A nanobody against a flavodoxin-like domain, swap by swap

A tyrosine on a helix was the landmark of this site on the target, a flavodoxin-like domain-containing protein from Gammaproteobacteria. Nearby lay a strand and several loops, offering a mixture of nonpolar side chains, acidic groups and accessible glycine backbone. The binder was a nanobody of 125 residues, numbered here sequentially along the chain rather than by an antibody scheme.

Target sequence: MAKLNLVVGSMLGASEYVADHIAGLLEQAGHQTEIHNPASLARVLAEPEAIVLVVTSTHGAGDVPDNLQPFAKDLAEQRPDLDGWKYGVIALGDSSYDTFCQGGKTLDRLLAECGASRIGDRLDIDVTRHEIPEDAAEIWIRDWLALIA

Starting nanobody: QVQLVETGGGLVQAGGSLRLSCAASGRTSRILYMAWFRQAPGTEREFVALITINGNTFYADSVKGRFVISRDNDKNMAYLQMNSLKSEDTAIYYCGAVSPLVLELETLRKYVNYWGQGTQVTVSS

The predicted pose of the binder on its target:
Amino acid sequence: MAKLNLVVGSMLGASEYVADHIAGLLEQAGHQTEIHNPASLARVLAEPEAIVLVVTSTHGAGDVPDNLQPFAKDLAEQRPDLDGWKYGVIALGDSSYDTFCQGGKTLDRLLAECGASRIGDRLDIDVTRHEIPEDAAEIWIRDWLALIA
Amino acid sequence: QVQLVETGGGLVQAGGSLRLSCAASGRTSRILYMAWFRQAPGTEREFVALITINGNTFYADSVKGRFVISRDNDKNMAYLQMNSLKSEDTAIYYCGAVSPLVLELETLRKYVNYWGQGTQVTVSS
Repeated sequence: MAKLNLVVGSMLGASEYVADHIAGLLEQAGHQTEIHNPASLARVLAEPEAIVLVVTSTHGAGDVPDNLQPFAKDLAEQRPDLDGWKYGVIALGDSSYDTFCQGGKTLDRLLAECGASRIGDRLDIDVTRHEIPEDAAEIWIRDWLALIA
Repeated sequence: QVQLVETGGGLVQAGGSLRLSCAASGRTSRILYMAWFRQAPGTEREFVALITINGNTFYADSVKGRFVISRDNDKNMAYLQMNSLKSEDTAIYYCGAVSPLVLELETLRKYVNYWGQGTQVTVSS
């Protein structure tokens, strides 16, 4: 049993939709979850034993969504020592743009630069391909759960 | 394989109210976002309102404060309550089932997976 802090970034709720679904699957597997929207770096840092799971889309020309911007900015400026921390990333993007999944890539890079270790691969969801959005997330989370057990 | 059927259109006097309904059938358990669009003669289909599965709502500026979108997930229904109607609201109104992965309103139309046939709303002076 682990605790997961889900850090969410979205403009229209796509990432919130995915995060709500993932939280349900994690809790069915016996884990505790908390959704952070808007996310606060200070609140996340207060729980060093929790796994961080970033769920974010990309806004505009490759930006982190507005509700996640303060978290990302604080992370980039403060650069806390996250040695021993674990995280995962679910990124949503539109592959017709050069900035495909850039929001998730930015958070992945920042967390790794602070010393955190990513559990498994980042999931990049291409919203132009998925008619049934929960299918991709369900497949990924079932494999990912085995890595955090 | 989702079908959408709009009802509730008709003729109404300016300042009046009208409520549109959209019934979804088929594999609707996977349709999480519902939208209304409208099209006046000689124009492109334009966004009116969006509601997510969690009940978050978004509106075009031209209808904010006058229109209310709602849904009943148990009945697979979406509704558009239209108040304080103006002649410029005259259009064919279309219900759309939208991918919940839509990222921004500016691209919303390309993420409408299914459209209804439309219902005419005519606002007379």

All structures and changes in binding were computed, not measured. In the starting model, the nanobody's CDR1 loop met target Gly13, Tyr17, Ile132 and Glu134, its CDR2 touched target Leu12, and its long CDR3 reached the target strand at Leu92 and Gly93 and the surrounding loops. Each variant was built on and compared with the reference, meaning the best design so far.

Variant 1. Y33L replaced a CDR1 tyrosine that hydrogen-bonded to the backbone of target Gly13, and L103Q replaced a CDR3 leucine seated against target Leu92, Gly93 and Val127. The predicted consequence was weakened binding. The variant could not be placed reliably, so its contacts were unknown. Losing a hydroxyl and bringing an amide to a nonpolar patch were both plausible costs.

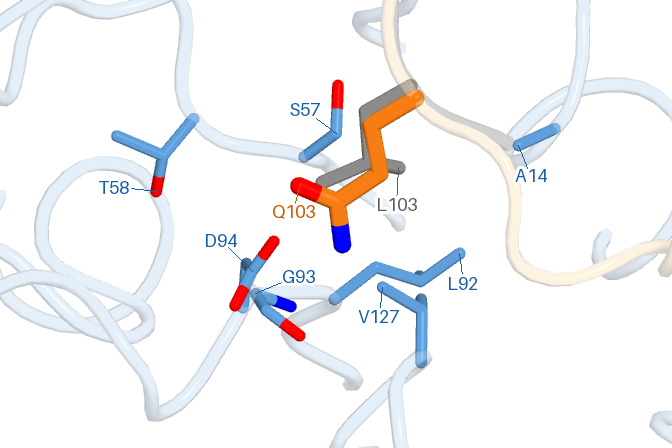
L103Q near target Leu92, Gly93 and Val127, with the variant laid onto the reference pose, the old side chain gray, the new one orange and target residues blue. These views use one predicted model apiece and draw its polar contacts as dashes; the text goes by what most predictions agree on, which may be fewer bonds.

Variant 2. Y33R altered the same partner of target Gly13, alongside P100M and Y111G in CDR3. Pro100 had rested on target Tyr17 and Pro133, while Tyr111 had hydrogen-bonded to target Asp94 and touched Val127. Weaker binding was computed. No dependable pose emerged, and any of the three lost rings might have mattered.

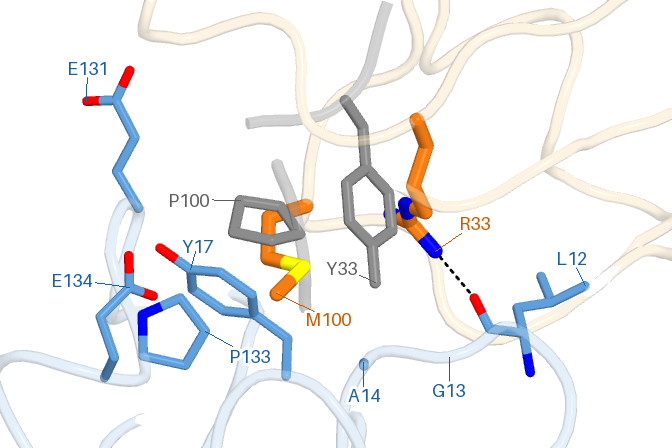
P100M and Y33R, with target Gly13, Tyr17 and Pro133.

Variant 3. L32T, V102S and Y111T put small hydroxyl-bearing side chains where Leu32 had met target Tyr17, Val102 had met target Leu12, and Tyr111 had met target Asp94 and Val127. Following these swaps, predicted binding was greatly reduced. The arrangement of the complex was uncertain, but stripping nonpolar surface from several contacts at once was a likely cause.

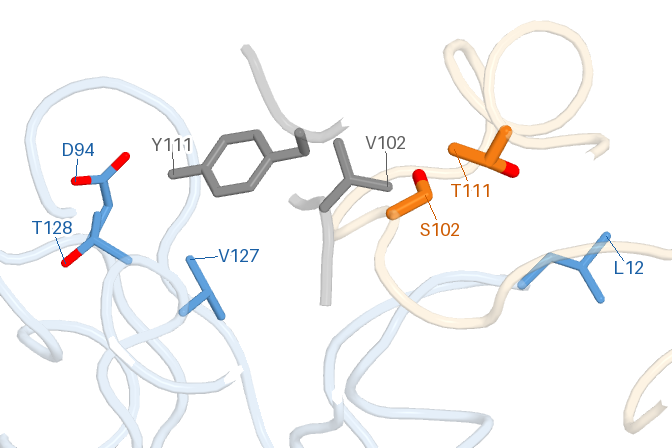
V102S and Y111T, with target Leu12, Asp94 and Val127.

Variant 4. Y33F took the hydroxyl from the tyrosine bonded to target Gly13. With it came N56S, at a CDR2 position with no steady contact, and T107E, at a CDR3 position that grazed target Tyr97. Modeling suggested that the binder lost affinity, and the starting design remained the reference. Without a trustworthy pose, the missing hydrogen bond and the added charge were only suspects.

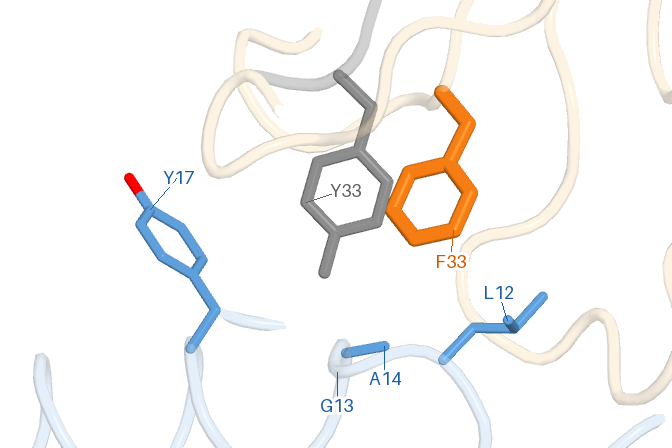
Y33F beside target Leu12, Gly13 and Tyr17.

Variant 5. T52M lengthened a CDR2 residue that just brushed target Leu12. In CDR3, S99G removed a serine in faint contact with target His130, and P100G removed the proline lying on target Tyr17 and Pro133. Put simply, the binder was predicted to stick much more tightly, and this variant became the reference. Met52 now lay against target Gly13 and Tyr17, while the new glycines made little or no contact. Binder Leu50 gained target Leu12, and binder Leu101 exchanged target Val127 for Ala14 and Tyr17. Binder Tyr111 also left target Val127, and binder Lys110 lost its salt bridge to target Asp94. Methionine's reach and a more flexible CDR3 may have improved the fit around the helix, though the swaps were not tested separately.

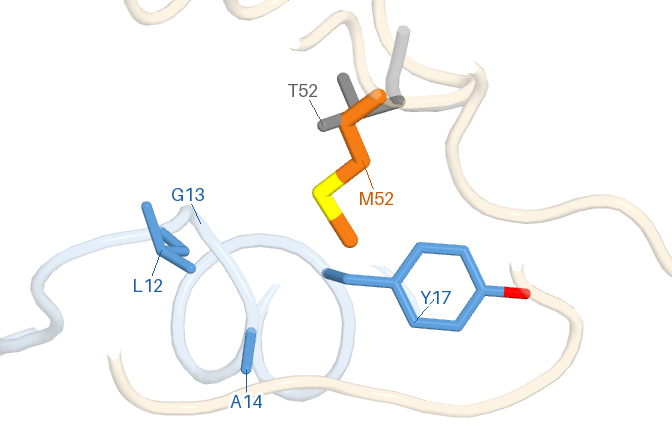
T52M with target Leu12, Gly13, Ala14 and Tyr17.

Variant 6. L50E put a charge where CDR2 had packed against target Leu12, and K110F replaced a CDR3 lysine that now only skimmed target Ser96. The computed consequence was greatly weakened binding. The model settled on no reliable complex. A carboxylate beside leucine would probably shed water without gaining a polar partner, although the phenylalanine could also have contributed.

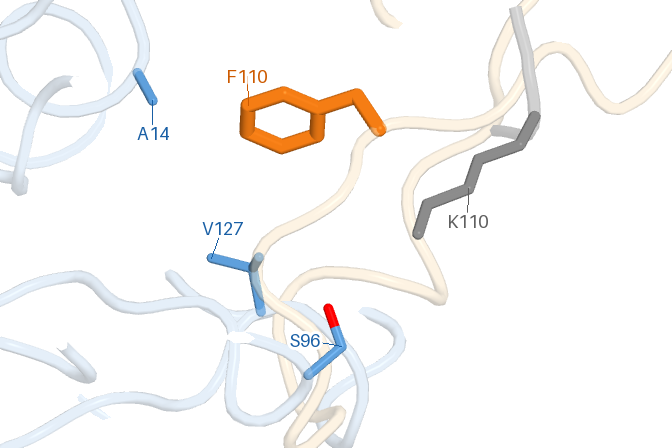
K110F near target Ser96 and Val127, with the variant laid onto the reference pose.

Variant 7. Y33K, F58K and Y111F changed an aromatic residue in each binding loop. In this reference, Tyr33 hydrogen-bonded to the backbone of target Leu12, Phe58 leaned on that same leucine, and Tyr111 bonded to target Asp94 while touching Thr128. Much weaker binding was computed, and the binder's position was unresolved. Phenylalanine could not have kept the hydroxyl's bond, and two lysines may have suited the surroundings of the leucine poorly.

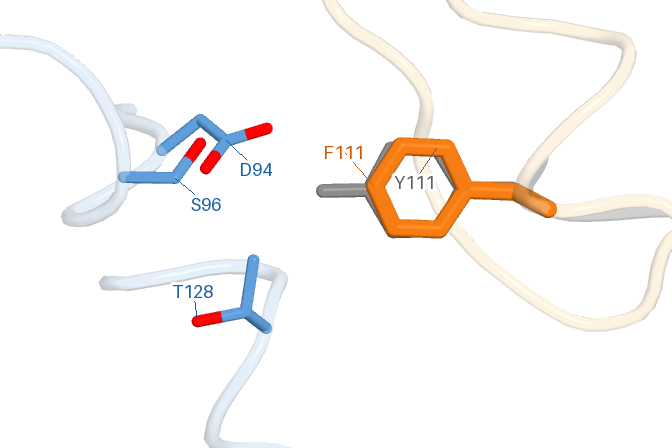
Y111F near target Asp94, Ser96 and Thr128, with the variant laid onto the reference pose.

Variant 8. R30T and Y33R both fell in CDR1. Arg30 had lain along target Ile132 and formed a salt bridge with Glu134, while Tyr33 had bonded to the backbone of target Leu12. Following the pair, predicted binding was sharply reduced. There was no credible pose to inspect, but threonine could not have preserved the salt bridge, and the new arginine apparently did not compensate.

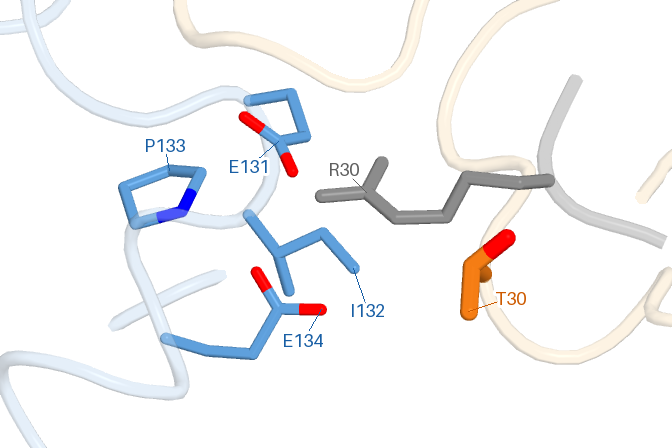
R30T with target Glu131, Ile132, Pro133 and Glu134.

Variant 9. F58H changed the ring on target Leu12, and L103I moved the branch point of the side chain against target Ser57, Leu92, Gly93 and Val127. Modeling suggested that the binder retained about the same affinity, and the reference stood. Both new residues kept their predecessors' partners, probably because the changes in shape were modest. Elsewhere, binder Tyr33 lost its backbone bond, while binder Asn56 reached target Gly13 and binder Glu106 hydrogen-bonded to target Tyr97.

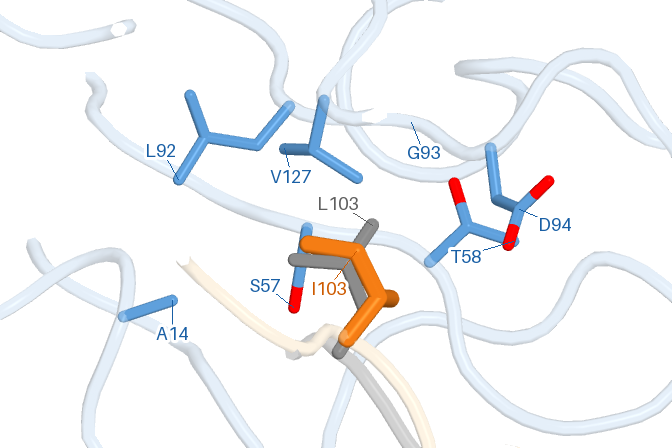
L103I among target Ser57, Leu92, Gly93 and Val127.

Variant 10. M52Y replaced the methionine spanning target Gly13 and Tyr17, and N56L replaced an asparagine that scarcely reached that glycine. In plain terms, the binder was expected to stick far less tightly. Tyr52 kept only target Tyr17, Leu56 remained marginal, and binder Ile53 lost its own contact with that tyrosine. A rigid ring may have fitted badly where a flexible chain had lain.

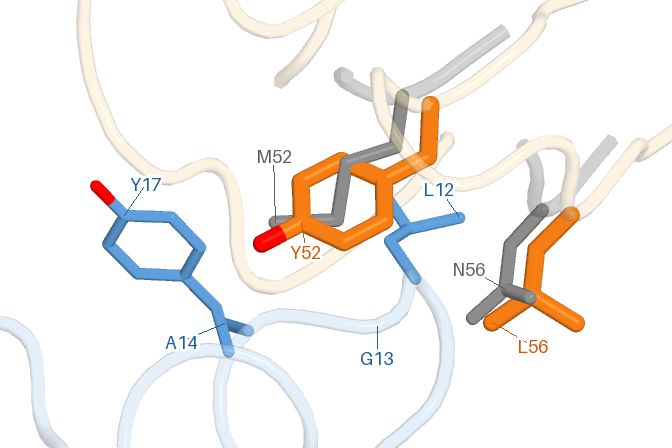
M52Y and N56L, with target Gly13, Ala14 and Tyr17.

Variant 11. I53Y and L101Y enlarged two residues that touched target Tyr17, with Leu101 also meeting target Ala14 and Pro133. K110H changed the lysine grazing target Ser96. The predicted consequence was severely weakened binding. Yet Tyr53 kept its partner, Tyr101 added target Val18, Val127 and a hydrogen bond to Glu134, and binder Asn56 bonded to target Glu16. His110 had no steady partner, and binder Tyr111 left target Thr128. These contacts did not explain so large a loss.

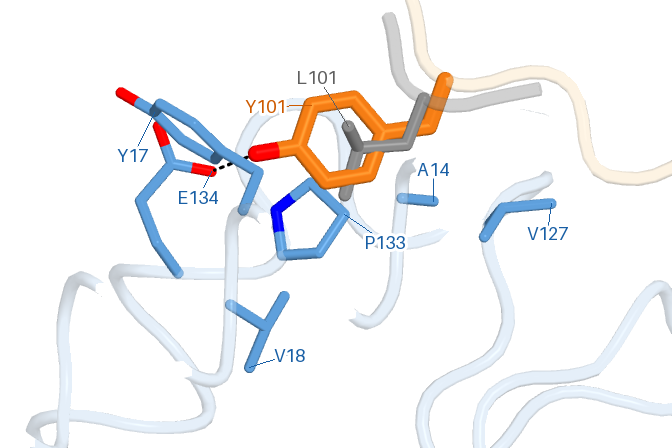
L101Y among target Ala14, Tyr17, Val18, Val127, Pro133 and Glu134.

Variant 12. L32I and M52L altered two neighbors of target Tyr17. E104Y replaced a CDR3 glutamate that lay against target His59 and hydrogen-bonded to both it and the Gly60 backbone. The calculation gave weaker binding. Ile32 kept target Tyr17, but Leu52 reached only target Gly13. Tyr104 bonded to the backbone of target Thr58 and lay against Gly60, Asp94 and Tyr97, while binder Tyr111 lost target Asp94 and Thr128. The new ring's contacts apparently did not repay what was given up.

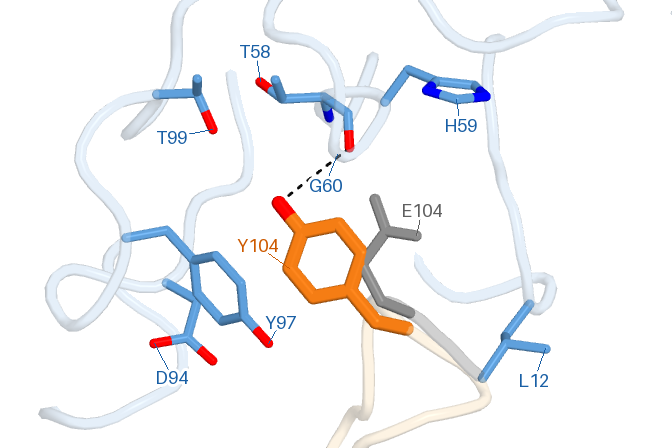
E104Y with target Thr58, His59, Gly60, Asp94 and Tyr97.

Variant 13. R30K kept the positive charge beside target Ile132 and Glu134, N56T changed a glancing contact with target Gly13, and T107P replaced a threonine resting on target Tyr97. After these swaps, modeled binding was reduced. Neither Lys30 nor Thr56 held a steady contact, and Pro107 hardly met the tyrosine. Binder Leu101 regained target Val127, but binder Tyr33 lost its backbone bond and binder Tyr111 left target Thr128. Charge alone seemed a poor substitute for arginine's reach and broad guanidinium group, though proline might also have strained CDR3.

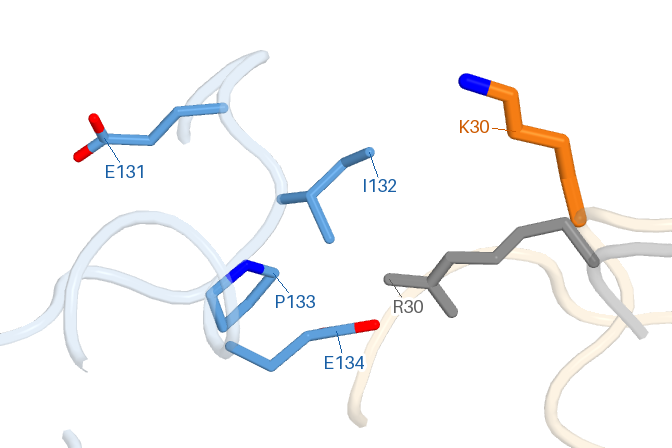
R30K beside target Ile132 and Glu134.

Variant 14. L32M put an unbranched chain at the CDR1 contact with target Tyr17, and F58D put a small acid in place of the ring on target Leu12. Modeling suggested that the binder gained affinity, and both swaps were carried into a new reference. Each new residue kept the old partner. Binder Asn54 gained a hydrogen bond to the backbone of target Gly13, and binder Asn56 settled against that glycine. Binder Tyr33 lost its bond to target Leu12, binder Leu105 left that leucine, and binder Leu101 left target Tyr17. A closer seating of CDR2 may have outweighed these losses, but neither swap could be credited alone.

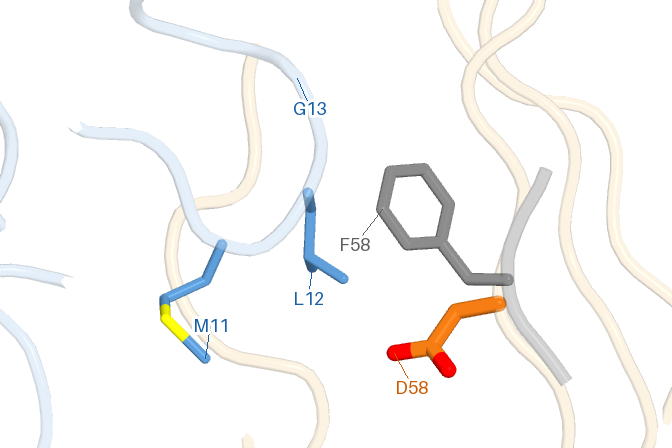
F58D beside target Met11, Leu12 and Gly13.

Variant 15. N54Y and N56S replaced both asparagines at target Gly13, while L103F enlarged the leucine against target Ser57, Leu92, Gly93 and Val127. Simply put, the binder was predicted to hold on far less tightly. Tyr54 lay against target Glu16 and Tyr17, bonding to Glu16 and the backbones of Gly13 and Tyr17. Ser56 also bonded to target Glu16, and Phe103 traded target Ser57 for Ala14. Binder Tyr33 recovered its backbone bond, but binder Leu50 lost target Leu12 and binder Glu104 lost its bond to target His59. The added bulk may have unseated established contacts.

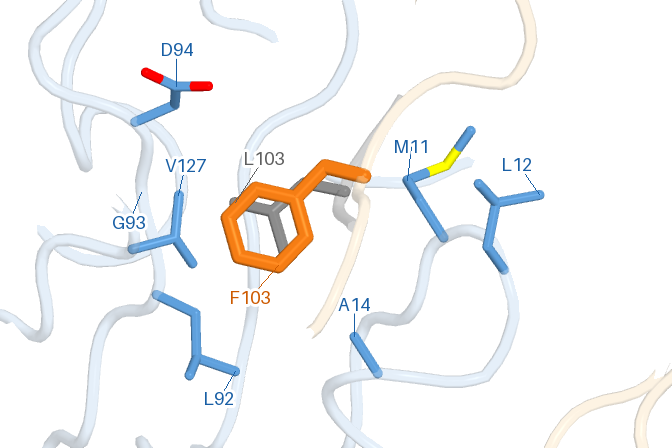
L103F among target Ala14, Leu92, Gly93 and Val127.

Variant 16. M52N replaced the methionine that now covered target Gly13, Ala14 and Tyr17, and N54R replaced the asparagine bonded to that glycine. Weakened binding was the predicted consequence. Asn52 bonded to the backbone of target Leu12, and Arg54 lay along target Glu16 and Tyr17 with a salt bridge to Asp20. Binder Asn56 lost target Gly13. The new polar links were probably worth less than the lost packing.

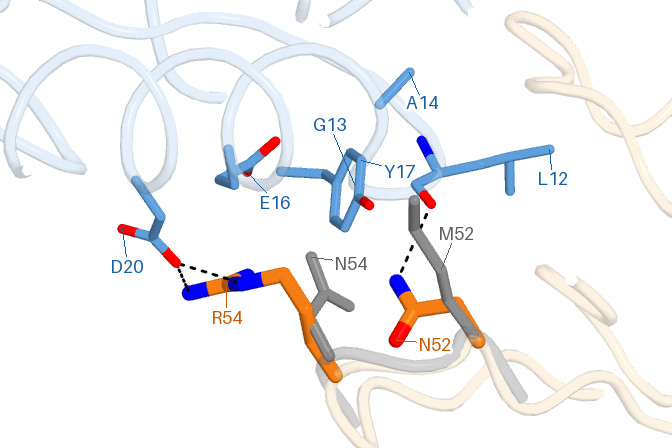
N54R and M52N, with target Leu12, Glu16, Tyr17 and Asp20.

Variant 17. M52D, N56R and Y111R put charges in place of that same methionine, the asparagine resting on target Gly13, and the tyrosine at target Asp94 and Thr128. Computed binding was weaker. Asp52 only brushed target Leu12. Arg56 touched that leucine and bonded to the backbone of target Met11, while Arg111 bonded to the backbone of target Val127. Binder Leu101 regained target Tyr17, but binder Asn54 lost its bond. Surrendering the methionine's packing and the tyrosine's hydrogen bond offered a likely explanation.

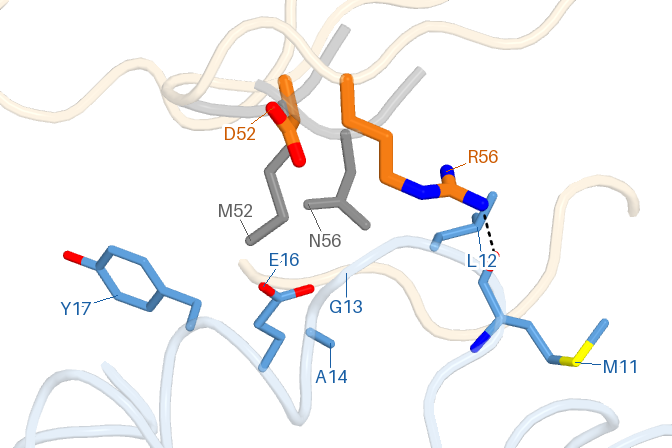
N56R and M52D, with target Met11, Leu12, Gly13 and Tyr17.

Variant 18. M52L shortened the side chain over target Gly13, Ala14 and Tyr17, N54G removed the one bonded to target Gly13, and Y111R replaced the partner of target Asp94 and Thr128. Following these swaps, predicted binding was reduced. Leu52 kept only target Gly13, Gly54 made no lasting contact, and Arg111 grazed target Val127. Binder Tyr33 and Leu101 recovered target Leu12 and Tyr17, respectively. Leucine again fell short of the tyrosine, suggesting that length mattered at position 52, although the other swaps also cost contacts.

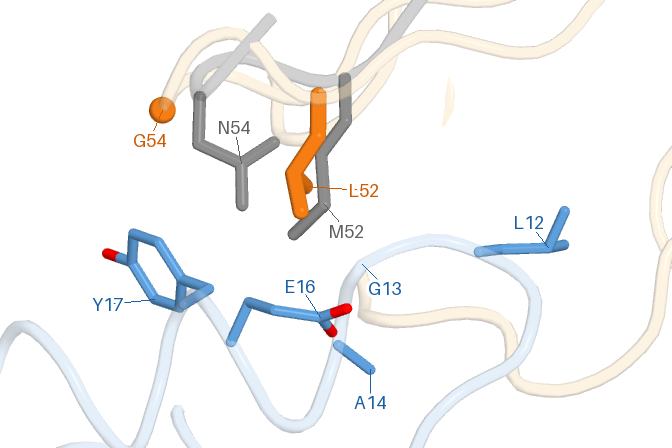
M52L and N54G, with target Gly13, Ala14 and Tyr17.

The best design overall was variant 14, carrying L32M, T52M, F58D, S99G and P100G. Its interface was modeled with confidence, and it was predicted to bind much better than the start.

Final nanobody: QVQLVETGGGLVQAGGSLRLSCAASGRTSRIMYMAWFRQAPGTEREFVALIMINGNTDYADSVKGRFVISRDNDKNMAYLQMNSLKSEDTAIYYCGAVGGLVLELETLRKYVNYWGQGTQVTVSS

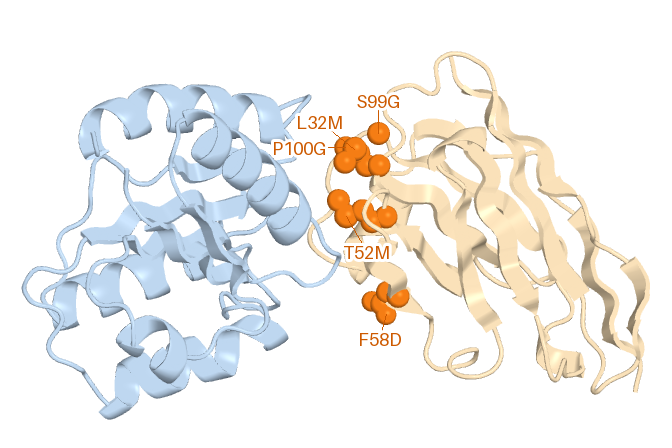
The whole final complex, with the target pale blue, the binder pale orange and the side chains that differ from the start as orange spheres.

Taken together, the predictions favored close, largely nonpolar packing over target Leu12, Gly13, Ala14 and Tyr17. On the binder, that meant flexible methionines at 32 and 52, aliphatic residues at 50, 53, 101 and 102, and asparagines at 54 and 56 beside the target glycine, accompanied by glycines at 99 and 100. Position 58 did not require phenylalanine, since histidine and aspartate kept its contact. Across the rest of the site, the models favored Arg30 for target Glu134, leucine or isoleucine at 103 for the strand, Glu104 for target His59 and Gly60, Thr107 for target Tyr97, and Tyr111 for target Asp94.

The predictions went against variants with a shorter, polar or aromatic replacement for binder Met52, a charge at 50, glutamine or phenylalanine at 103, or tyrosines at 53, 54, 101 or 104. Every variant that replaced binder Arg30, Tyr33 or Tyr111 also fared worse, although Tyr33 held no steady contact in the final model. Because swaps always came in groups, these preferences remained inferences. Extra contacts alone were a poor guide, and the models favored side chains that fitted around target Gly13 and Tyr17 while leaving the polar anchors at 30, 104 and 111 in place.